Antibody substitutions against a LysR-type helix-turn-helix protein

The surface our antibody covers is mostly helical, with exposed aromatic side chains, a hydrophobic patch, and several lysines and arginines. It belongs to an HTH LysR-type domain-containing protein from Oscillospiraceae. All the structures and outcomes here are computed predictions, and none comes from an assay.

Here is the target: MNNKQMTASTSVRIRVDDVKVFGPGIAELLERIDRCESIRTATMEMKIAYSKAWTTLRSCEAALGYPLIQRKVGGAGGGGSTLTPEGRSLLERYRQWEADCKAYAKAHLADFFPEAAE

And here is the starting antibody Fv: VH: EVQLVQSGAEVKKPGESLRISCKGSGYTSTVYFIEWVRQMPGKGLEWMGDIYPDDSHTTYSPSFQGHVTISADKSISTAYLQWSSLKASDTAMYYCARLDLGFPEIDVYWGQGTLVTVSS VL: DIVMTQTPLSLPVTPGEPASISCKSSQSLETSLNGSDLLTWYLQKPGQSPQLLIYWNSNRASGVPDRFSGSGSGTDFTLKISRVEAEDVGVYYCQNTNLYWDTFGQGTKLEIK

Modelled complex:
């Protein structure tokens, strides 16, 4: 028995001068950094090597021309990291744009593939 | 001047312990990693692992996990590679490298190498 | 484990001629974070420590002449030297980065004929 259900899957990325810069993986990393206030903790949760996460962040910042991460301000313990205002703005705008793209793809799949409505 | 200076050559016997060092100077970036690379005589480069000196977080190649220990003392800008029990097969040149994650460009700086000879 | 395979292993070149070195990985090098290729090229000149040539597939390190270029994606990468000079002699290594550790290719020895 074939139990077929057609659904849309959408992934969006930002490129700068044909270099892949920002997408779902970086967005997730930034969200975890924002919550944990720690790049190290965020990378441990994602199970990725710390040096690789830092390298990817720097490559993203280099392409954008501004930092996404800054040291935590005024903490008594020191250390830790937070998003820059530019990084937070980028993340928020990316997530809204991504959500709108996904909603459009889902809502209009059946316009092009009527079998998806069944 | 930006420099990575490694400790001098070592001649050891099998079963002995050893710690070699890699000291950095002249750097301004605060985000960096120290990597260790082995080169056996007449062979290519082998990545051994890295360390983030600020919190001593280490990553090892599966080939070296459990065989060496990477550590650092950021107060003196020094990283270490150590063996608890050397083997003849540990005879090699060992390089440290600094991955300097400055903005907007990155760089990789290499130490001069430390030759370790393990023989009876 | 990611295996990096370089070809050729030995590359004799007449000065002034182009050279091309292939590096193939057993798995895609595109990081899941942003899809970038994190391949690096090093040169080890005779008797010297390695030196960075190209990082992240196509970025020349500071001070590297523009006759060096990197290209490719996924599993297939190439280092090109548009015009070989005597100072380019040495062993060229590609290095992958995955999300956990790095590996080097076995090296390509570039020699002057």
């Amino acid at each position: 028995m074939n139990n077929k259900q057609m659904t849309a899957s959408t992934s969006v990325r930002i490129r700068v001068d044909d270099v892949k810069v920002f997408g779902p993986g970086i967005a997730e990393l930034l969200e975890r950094i924002d919550r944990c206030e720690s790049i190290r903790t965020a990378t441990m949760e994602m199970k990725i090597a710390y040096s690789k996460a830092w390298t990817t962040l720097r490559s993203c910042e280099a392409a954008l021309g501004y930092p996404l991460i800054q040291r935590k301000v005024g903490g008594a313990g020191g250390g830790g990291s937070t998003l820059t205002p530019e990084g937070r703005s980028l993340l928020e705008r990316y997530r809204q744009w991504e959500a709108d793209c996904k909603a459009y793809a889902k809502a209009h799949l059946a316009d092009f593939f009527p079998e998806a409505a069944e | 001047e930006v420099q990575l200076v490694q400790s001098g050559a070592e001649v050891k016997k099998p079963g002995e312990s050893l710690r070699i060092s890699c000291k950095g100077s002249g750097y301004t970036s605060t985000v960096y990693f120290i990597e260790w690379v082995r080169q056996m005589p007449g062979k290519g480069l082998e990545w051994m692992g890295d360390i983030y000196p600020d919190d001593s977080h280490t990553t090892y190649s599966p080939s070296f996990q459990g065989h060496v220990t990477i550590s650092a003392d950021k107060s003196i800008s020094t990283a270490y590679l150590q063996w608890s029990s050397l083997k003849a097969s540990d005879t090699a040149m060992y390089y440290c490298a600094r991955l300097d994650l400055g903005f907007p460009e990155i760089d990789v700086y290499w130490g001069q190498g430390t030759l370790v000879t393990v023989s009876s | 484990d990611i295996v990096m395979t370089q070809t050729p292993l030995s590359l004799p070149v007449t000065p002034g001629e182009p050279a091309s070195i292939s590096c193939k990985s057993s798995q895609s090098l595109e990081t899941s974070l942003n899809g970038s290729d994190l391949l690096t090229w090093y040169l080890q000149k005779p008797g010297q420590s390695p030196q960075l040539l190209i990082y992240w597939n196509s970025n020349r390190a500071s001070g590297v002449p523009d006759r060096f270029s990197g290209s490719g994606s996924g599993t297939d990468f190439t280092l090109k030297i548009s015009r070989v000079e005597a100072e380019d002699v040495g062993v060229y290594y590609c290095q992958n980065t995955n999300l956990y550790w790095d590996t080097f290719g076995q090296g390509t020895k570039l020699e002057i004929k």

Numbering runs sequentially along each chain. Residues labelled heavy-chain or light-chain are the antibody's, and all others are the target's. At the outset, the heavy chain covers Tyr50, Trp54 and Glu61, while the light chain reaches Ile26, Ile48 and Lys52. We compare each trial with the parent sequence, meaning the best design so far.

We begin with heavy-chain F33H and light-chain L99N, after which predicted binding deteriorates. Heavy-chain Phe33 lies against Tyr50, Ser51 and Trp54, whereas histidine only grazes Ser51. Light-chain Leu99 touches Ile48 and makes a backbone hydrogen bond with Ala49, and asparagine keeps neither contact. Both substitutions trade hydrophobic packing for polarity, so either could be responsible.

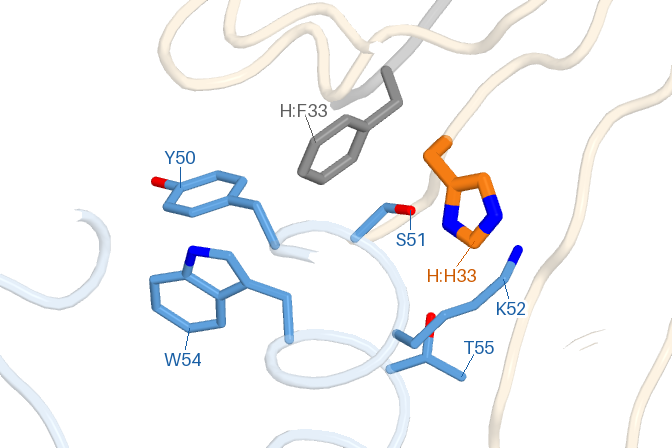
Heavy-chain F33H beside Tyr50, Ser51 and Trp54, with the old side chain gray, the new one orange and target residues blue. Each close-up shows one of several predicted models, with close polar atoms joined by dashes; the text counts only contacts that most of the models share.

Carrying light-chain T31N/T97S/L99Q/Y100D, the antibody is predicted to bind better than the parent sequence. Light-chain Asn31, in CDR-L1, hydrogen-bonds to Thr56, where threonine had no steady contact. In CDR-L3, positions 97 and 99 give up their contacts with Lys52, Ile48 and Ala49, and light-chain Asp100 only brushes Ala49. Meanwhile, light-chain Leu38 and Asn98 engage Lys52. The new hydrogen bonds may help, but we cannot separate the substitutions, and all four are carried forward.

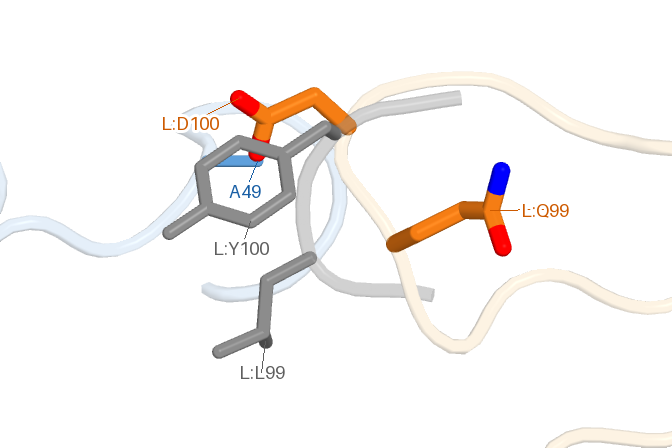
Light-chain L99Q/Y100D near Ala49, with the old antibody laid onto the new pose.

The modelled complex suggests that heavy-chain T30D/E105K tightens binding. Heavy-chain Thr30, in CDR-H1, has no steady partner, but aspartate forms a salt bridge with Arg71. Heavy-chain position 105 makes no lasting contact as either residue, although its neighbour, heavy-chain Pro104, now rests on Ala62. The charge pairing is a plausible explanation, and both substitutions join the parent sequence.

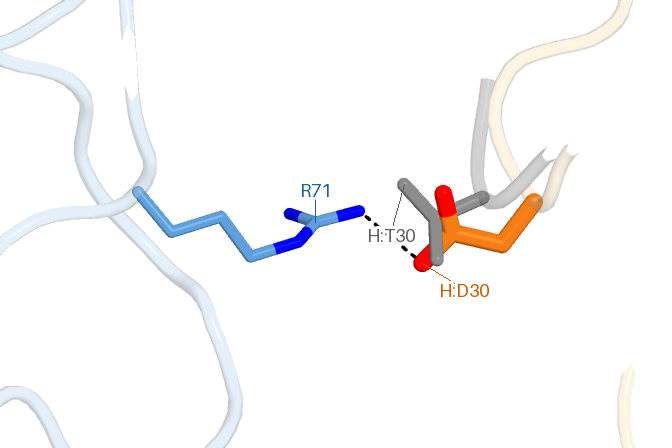
Heavy-chain T30D and the target's Arg71.

Heavy-chain F103I with light-chain L33S gives a weaker predicted binder. In CDR-H3, heavy-chain Phe103 spans Glu61, Tyr66 and Pro67, while isoleucine reaches just Glu61 and Ala62. Serine at light-chain position 33 keeps the backbone hydrogen bond to Ile26 but loses leucine's packing on Gly25, Ile48, Ala53 and Thr56. Salt bridges to Arg40 and Arg71 also disappear. The smaller side chains probably leave too much nonpolar surface uncovered.

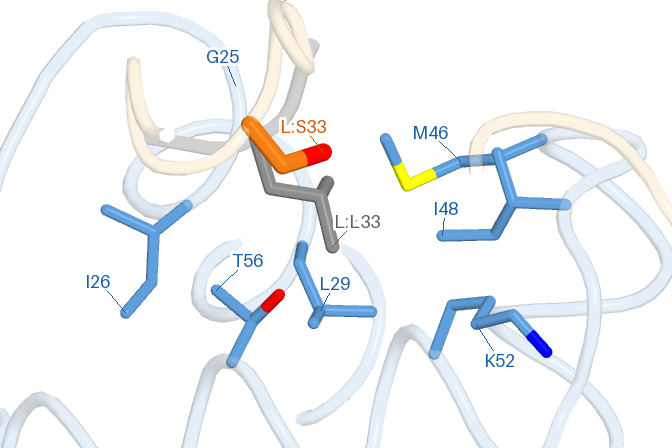
Light-chain L33S among Gly25, Ile26, Leu29, Ile48 and Thr56.

After light-chain N31K/N34I/S36P/S97L, computed binding falls. Light-chain Asn31 and Asn34 hydrogen-bond to Thr56 and the Val21 backbone, respectively, and their replacements lose those bonds. Light-chain Pro36 settles against Lys20, and light-chain Leu97, like serine, only skims Lys52. The lost bonds may matter, but the whole pose shifts, which blurs any local explanation.

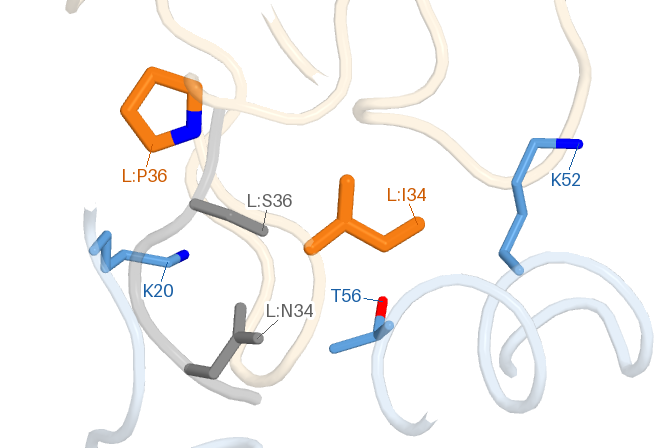
Light-chain N34I/S36P near Lys20, Lys52 and Thr56, with the old antibody laid onto the new pose.

With heavy-chain D55S and light-chain S58E, the antibody is impaired in predicted binding. Heavy-chain Asp55, in CDR-H2, forms a salt bridge with Arg40, which neutral serine cannot replace. Light-chain Ser58 scarcely meets Val19, and glutamate finds no steady partner. An acid has left a useful position and appeared at an idle one, which likely explains the decline.

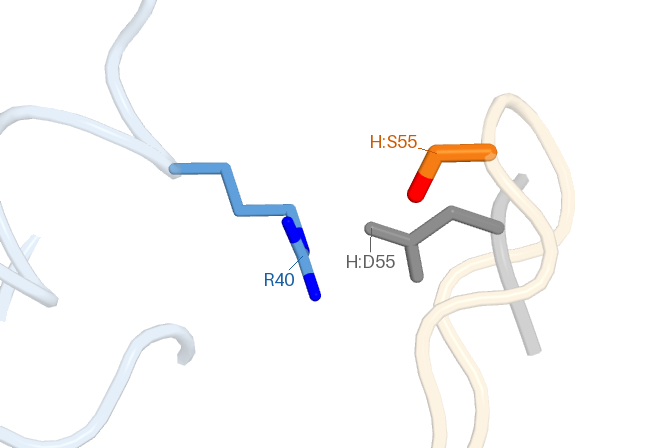
Heavy-chain D55S and the target's Arg40.

The model suggests that heavy-chain D54W with light-chain N34S loosens binding. Heavy-chain Asp54 also pairs with Arg71 in the parent sequence, and tryptophan, for all its bulk, only grazes that arginine. The shorter serine loses light-chain Asn34's hydrogen bond to the Val21 backbone and its packing on Val21 and Thr56. Either loss could account for the result.

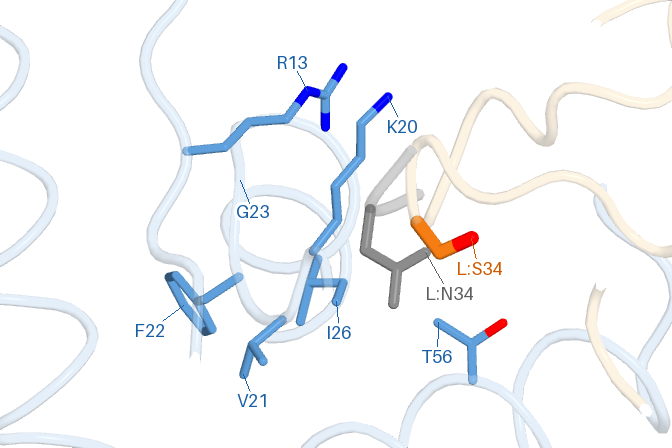
Light-chain N34S near Lys20, Val21, Ile26 and Thr56.

The light-chain G35I/S97I variant is a better predicted binder than the parent sequence. Light-chain Gly35 offers only a backbone hydrogen bond to Lys20. Isoleucine puts a branched hydrophobic side chain against Lys20, Val21, Ile26, Thr56 and Cys60, while light-chain Ile97 hardly touches the target. The pose shifts, and light-chain Glu30 gains salt bridges with Arg13 and Lys20. Covering that largely nonpolar patch is the likeliest benefit, though it is not tested alone. Both substitutions are kept.

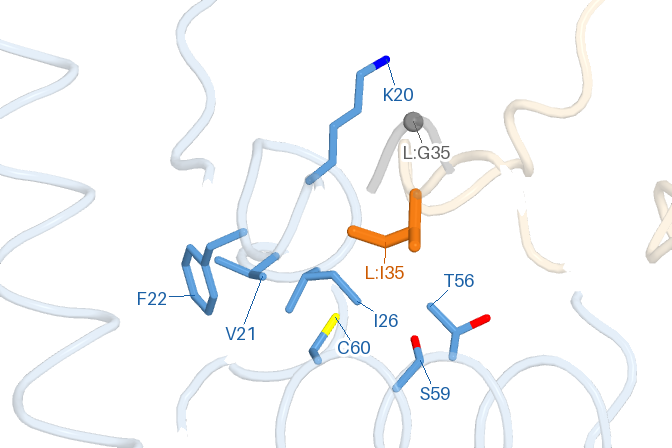
Light-chain G35I among Lys20, Val21, Ile26, Thr56 and Cys60.

Predicted binding after light-chain S32T/L33F deteriorates sharply. Light-chain position 32 stays peripheral, near Ile48. Phenylalanine keeps light-chain Leu33's partners, Gly25, Ile26, Leu29, Ile48 and Thr56, and adds Ala53. Yet further along the loop, light-chain Asn34 and Ser36 lose their hydrogen bonds and light-chain Ile35 leaves Cys60. Perhaps the ring fits only by displacing its neighbours.

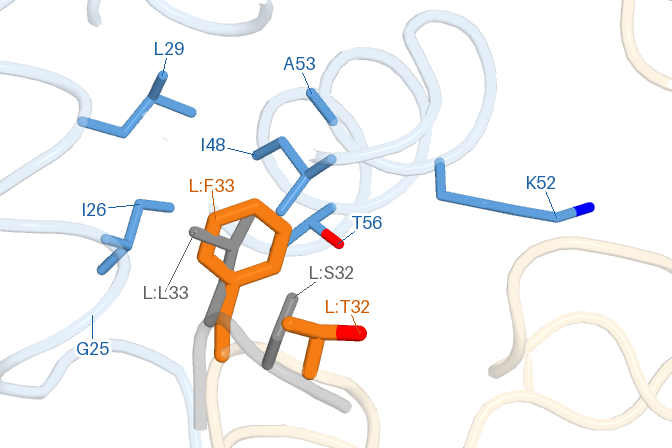
Light-chain S32T/L33F near Gly25, Ile26, Leu29, Ile48 and Ala53.

Carrying heavy-chain Y52H and light-chain N31D/S36I/D100F, the antibody is expected to bind far more weakly. Histidine preserves heavy-chain Tyr52's contact with Tyr50. The light-chain substitutions, however, remove the hydrogen bonds from position 31 to Thr56, from 36 to Lys20, and from 100 to the Ala49 backbone. Light-chain Ile36 gains packing on Val21 and Ile26, but light-chain Leu33 comes away from Gly25, Ile26 and Leu29. The added hydrophobic contact apparently cannot repay those losses.

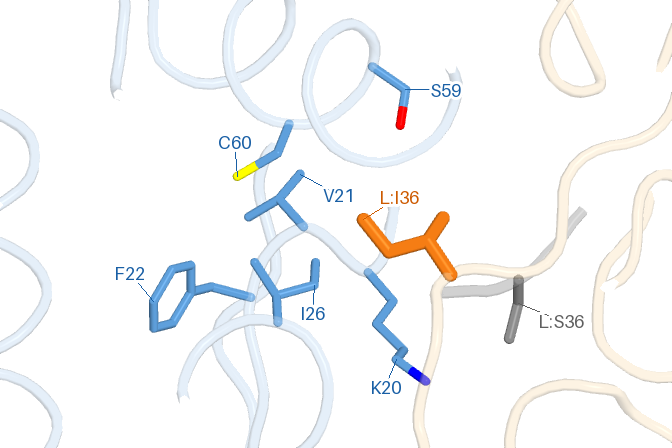
Light-chain S36I near Lys20, Val21 and Ile26.

The modelled complex suggests that light-chain S36G/D102E greatly loosens binding. Glutamate retains light-chain Asp102's salt bridge with Lys52 and adds packing there. Glycine loses light-chain Ser36's hydrogen bond and packing with Lys20, and light-chain Ile35 slips off Cys60. A more flexible CDR-L1 could be the cause, though the contacts hardly explain so large a drop.

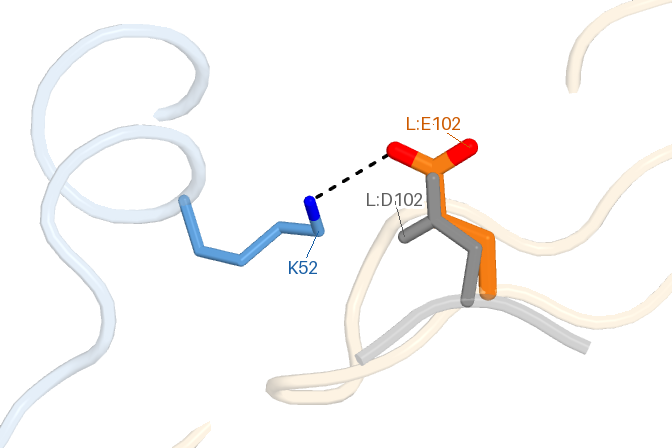
Light-chain D102E and the target's Lys52.

Heavy-chain Y52F with light-chain N34S makes a poorer predicted binder. Without its hydroxyl, the heavy-chain ring still lies on Tyr50. In this pose light-chain Asn34 rests on Arg13 and hydrogen-bonds to the Gly25 backbone, and serine does neither. Light-chain Ile35 and Ser36 lose contacts with Lys20 too, suggesting that the asparagine helps seat the loop.

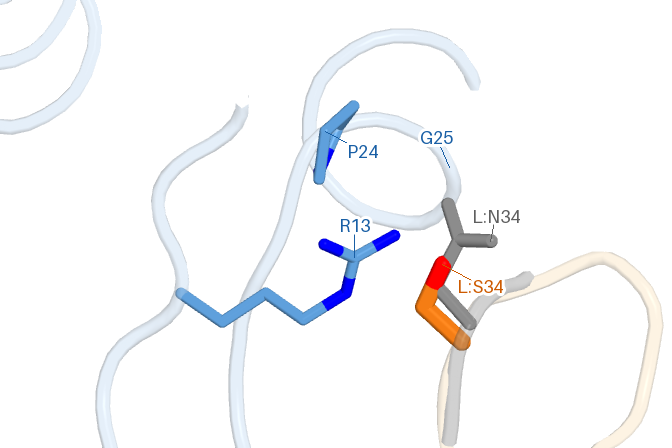
Light-chain N34S near Arg13, Pro24 and Gly25.

After heavy-chain L101I and light-chain S32A, predicted binding declines. Heavy-chain Leu101 lies on Trp54 and Thr55 and makes a backbone hydrogen bond to Arg58. Isoleucine touches Trp54 and Arg58 but loses Thr55 and the bond, perhaps because it branches closer to the backbone. Light-chain Ala32 makes firmer contact with Ile48 than serine does, but the pair still falls short.

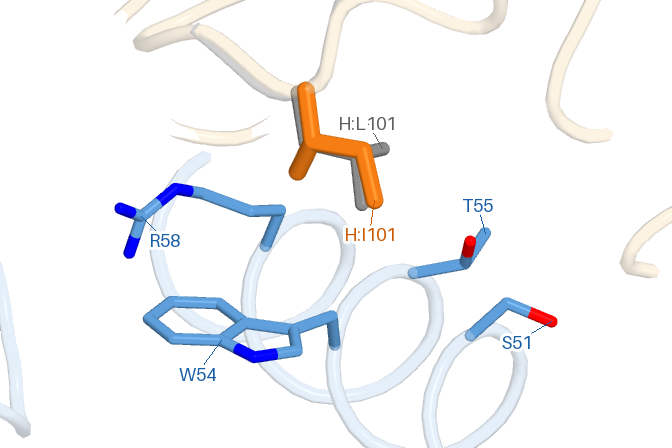
Heavy-chain L101I beside Trp54, Thr55 and Arg58.

With heavy-chain D30T/F103Y and light-chain I35G/S36I, the antibody is severely impaired in predicted binding. Heavy-chain Asp30 by now only brushes Arg71, so its reversion removes little contact. Heavy-chain Tyr103 gives up Pro67 but hydrogen-bonds to the backbone of Gly65 and Tyr66. Glycine at light-chain position 35 vacates the patch around Val21, Ile26 and Cys60, and light-chain Ile36 loses the bond to Lys20. The CDR-L1 losses probably dominate, leaving the tyrosine's own value uncertain.

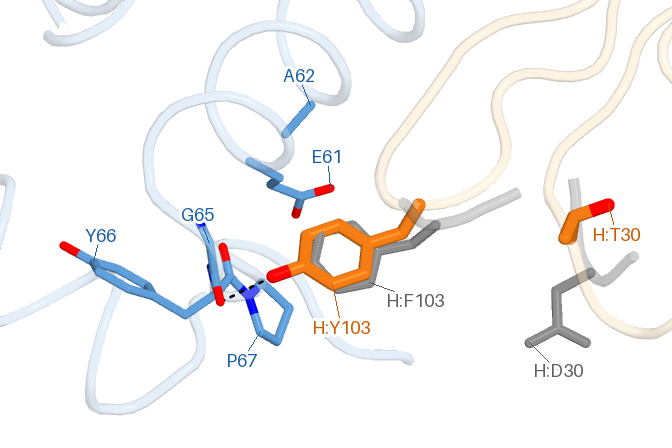
Heavy-chain D30T/F103Y, with the target's Glu61, Gly65, Tyr66 and Pro67.

Heavy-chain Y52M with light-chain S32P/S36D/D100F yields a much weaker predicted binder. Heavy-chain Met52 still contacts Tyr50, light-chain Pro32 meets Ile48, and light-chain Asp36 replaces serine's hydrogen bond to Lys20 with a salt bridge. But light-chain Glu30 loses its bridges to Arg13 and Lys20, light-chain Asn31 loses its bond to Thr56, and light-chain Phe100 again cannot bond to Ala49. The new acid may simply compete for an already paired lysine.

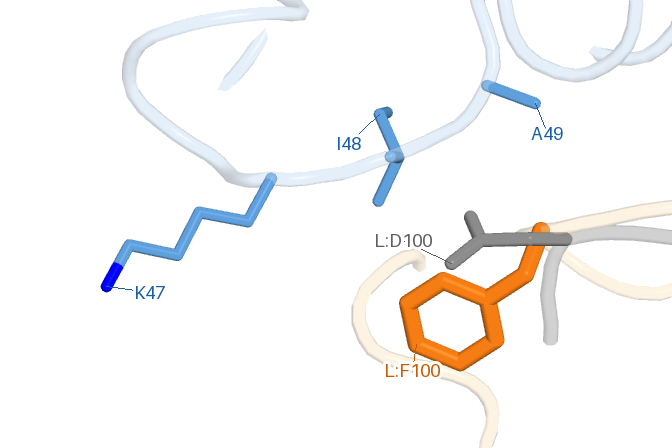
Light-chain D100F near Lys47, Ile48 and Ala49.

The best design overall therefore carries heavy-chain T30D/E105K and light-chain T31N/G35I/T97I/L99Q/Y100D. It is predicted to bind far better than the starting antibody, and its interface is modelled with confidence.

Here is its sequence: VH: EVQLVQSGAEVKKPGESLRISCKGSGYTSDVYFIEWVRQMPGKGLEWMGDIYPDDSHTTYSPSFQGHVTISADKSISTAYLQWSSLKASDTAMYYCARLDLGFPKIDVYWGQGTLVTVSS VL: DIVMTQTPLSLPVTPGEPASISCKSSQSLENSLNISDLLTWYLQKPGQSPQLLIYWNSNRASGVPDRFSGSGSGTDFTLKISRVEAEDVGVYYCQNINQDWDTFGQGTKLEIK

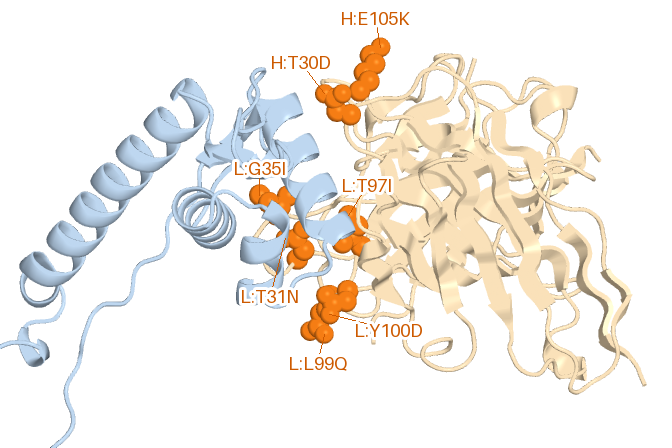
The whole final complex, with the target pale blue, the antibody pale orange and side chains that differ from the start as orange spheres.

So what does this target want? Substitutions always came in groups, so each preference is an inference. The predictions favor aliphatic side chains at light-chain positions 33 and 35, leucine and isoleucine, covering the patch around Ile26. Around them, they favor light-chain Asn31, Asn34 and Ser36, which hydrogen-bond to Thr56, Gly25 and Lys20. On the heavy chain, they favor Phe33 and Leu101 against the target's Trp54, and an aromatic ring at position 103 beside the target's Tyr66.

They also favor acids facing the basic residues: heavy-chain Asp55 for Arg40, light-chain Glu30 for Arg13 and Lys20, and light-chain Asp102 for Lys52. Light-chain Asp100 supplies a hydrogen bond to the Ala49 backbone. The things to avoid, on these predictions, are shrinking the hydrophobic anchors, enlarging light-chain Leu33, and giving up the polar contacts of CDR-L1 for extra bulk or charge.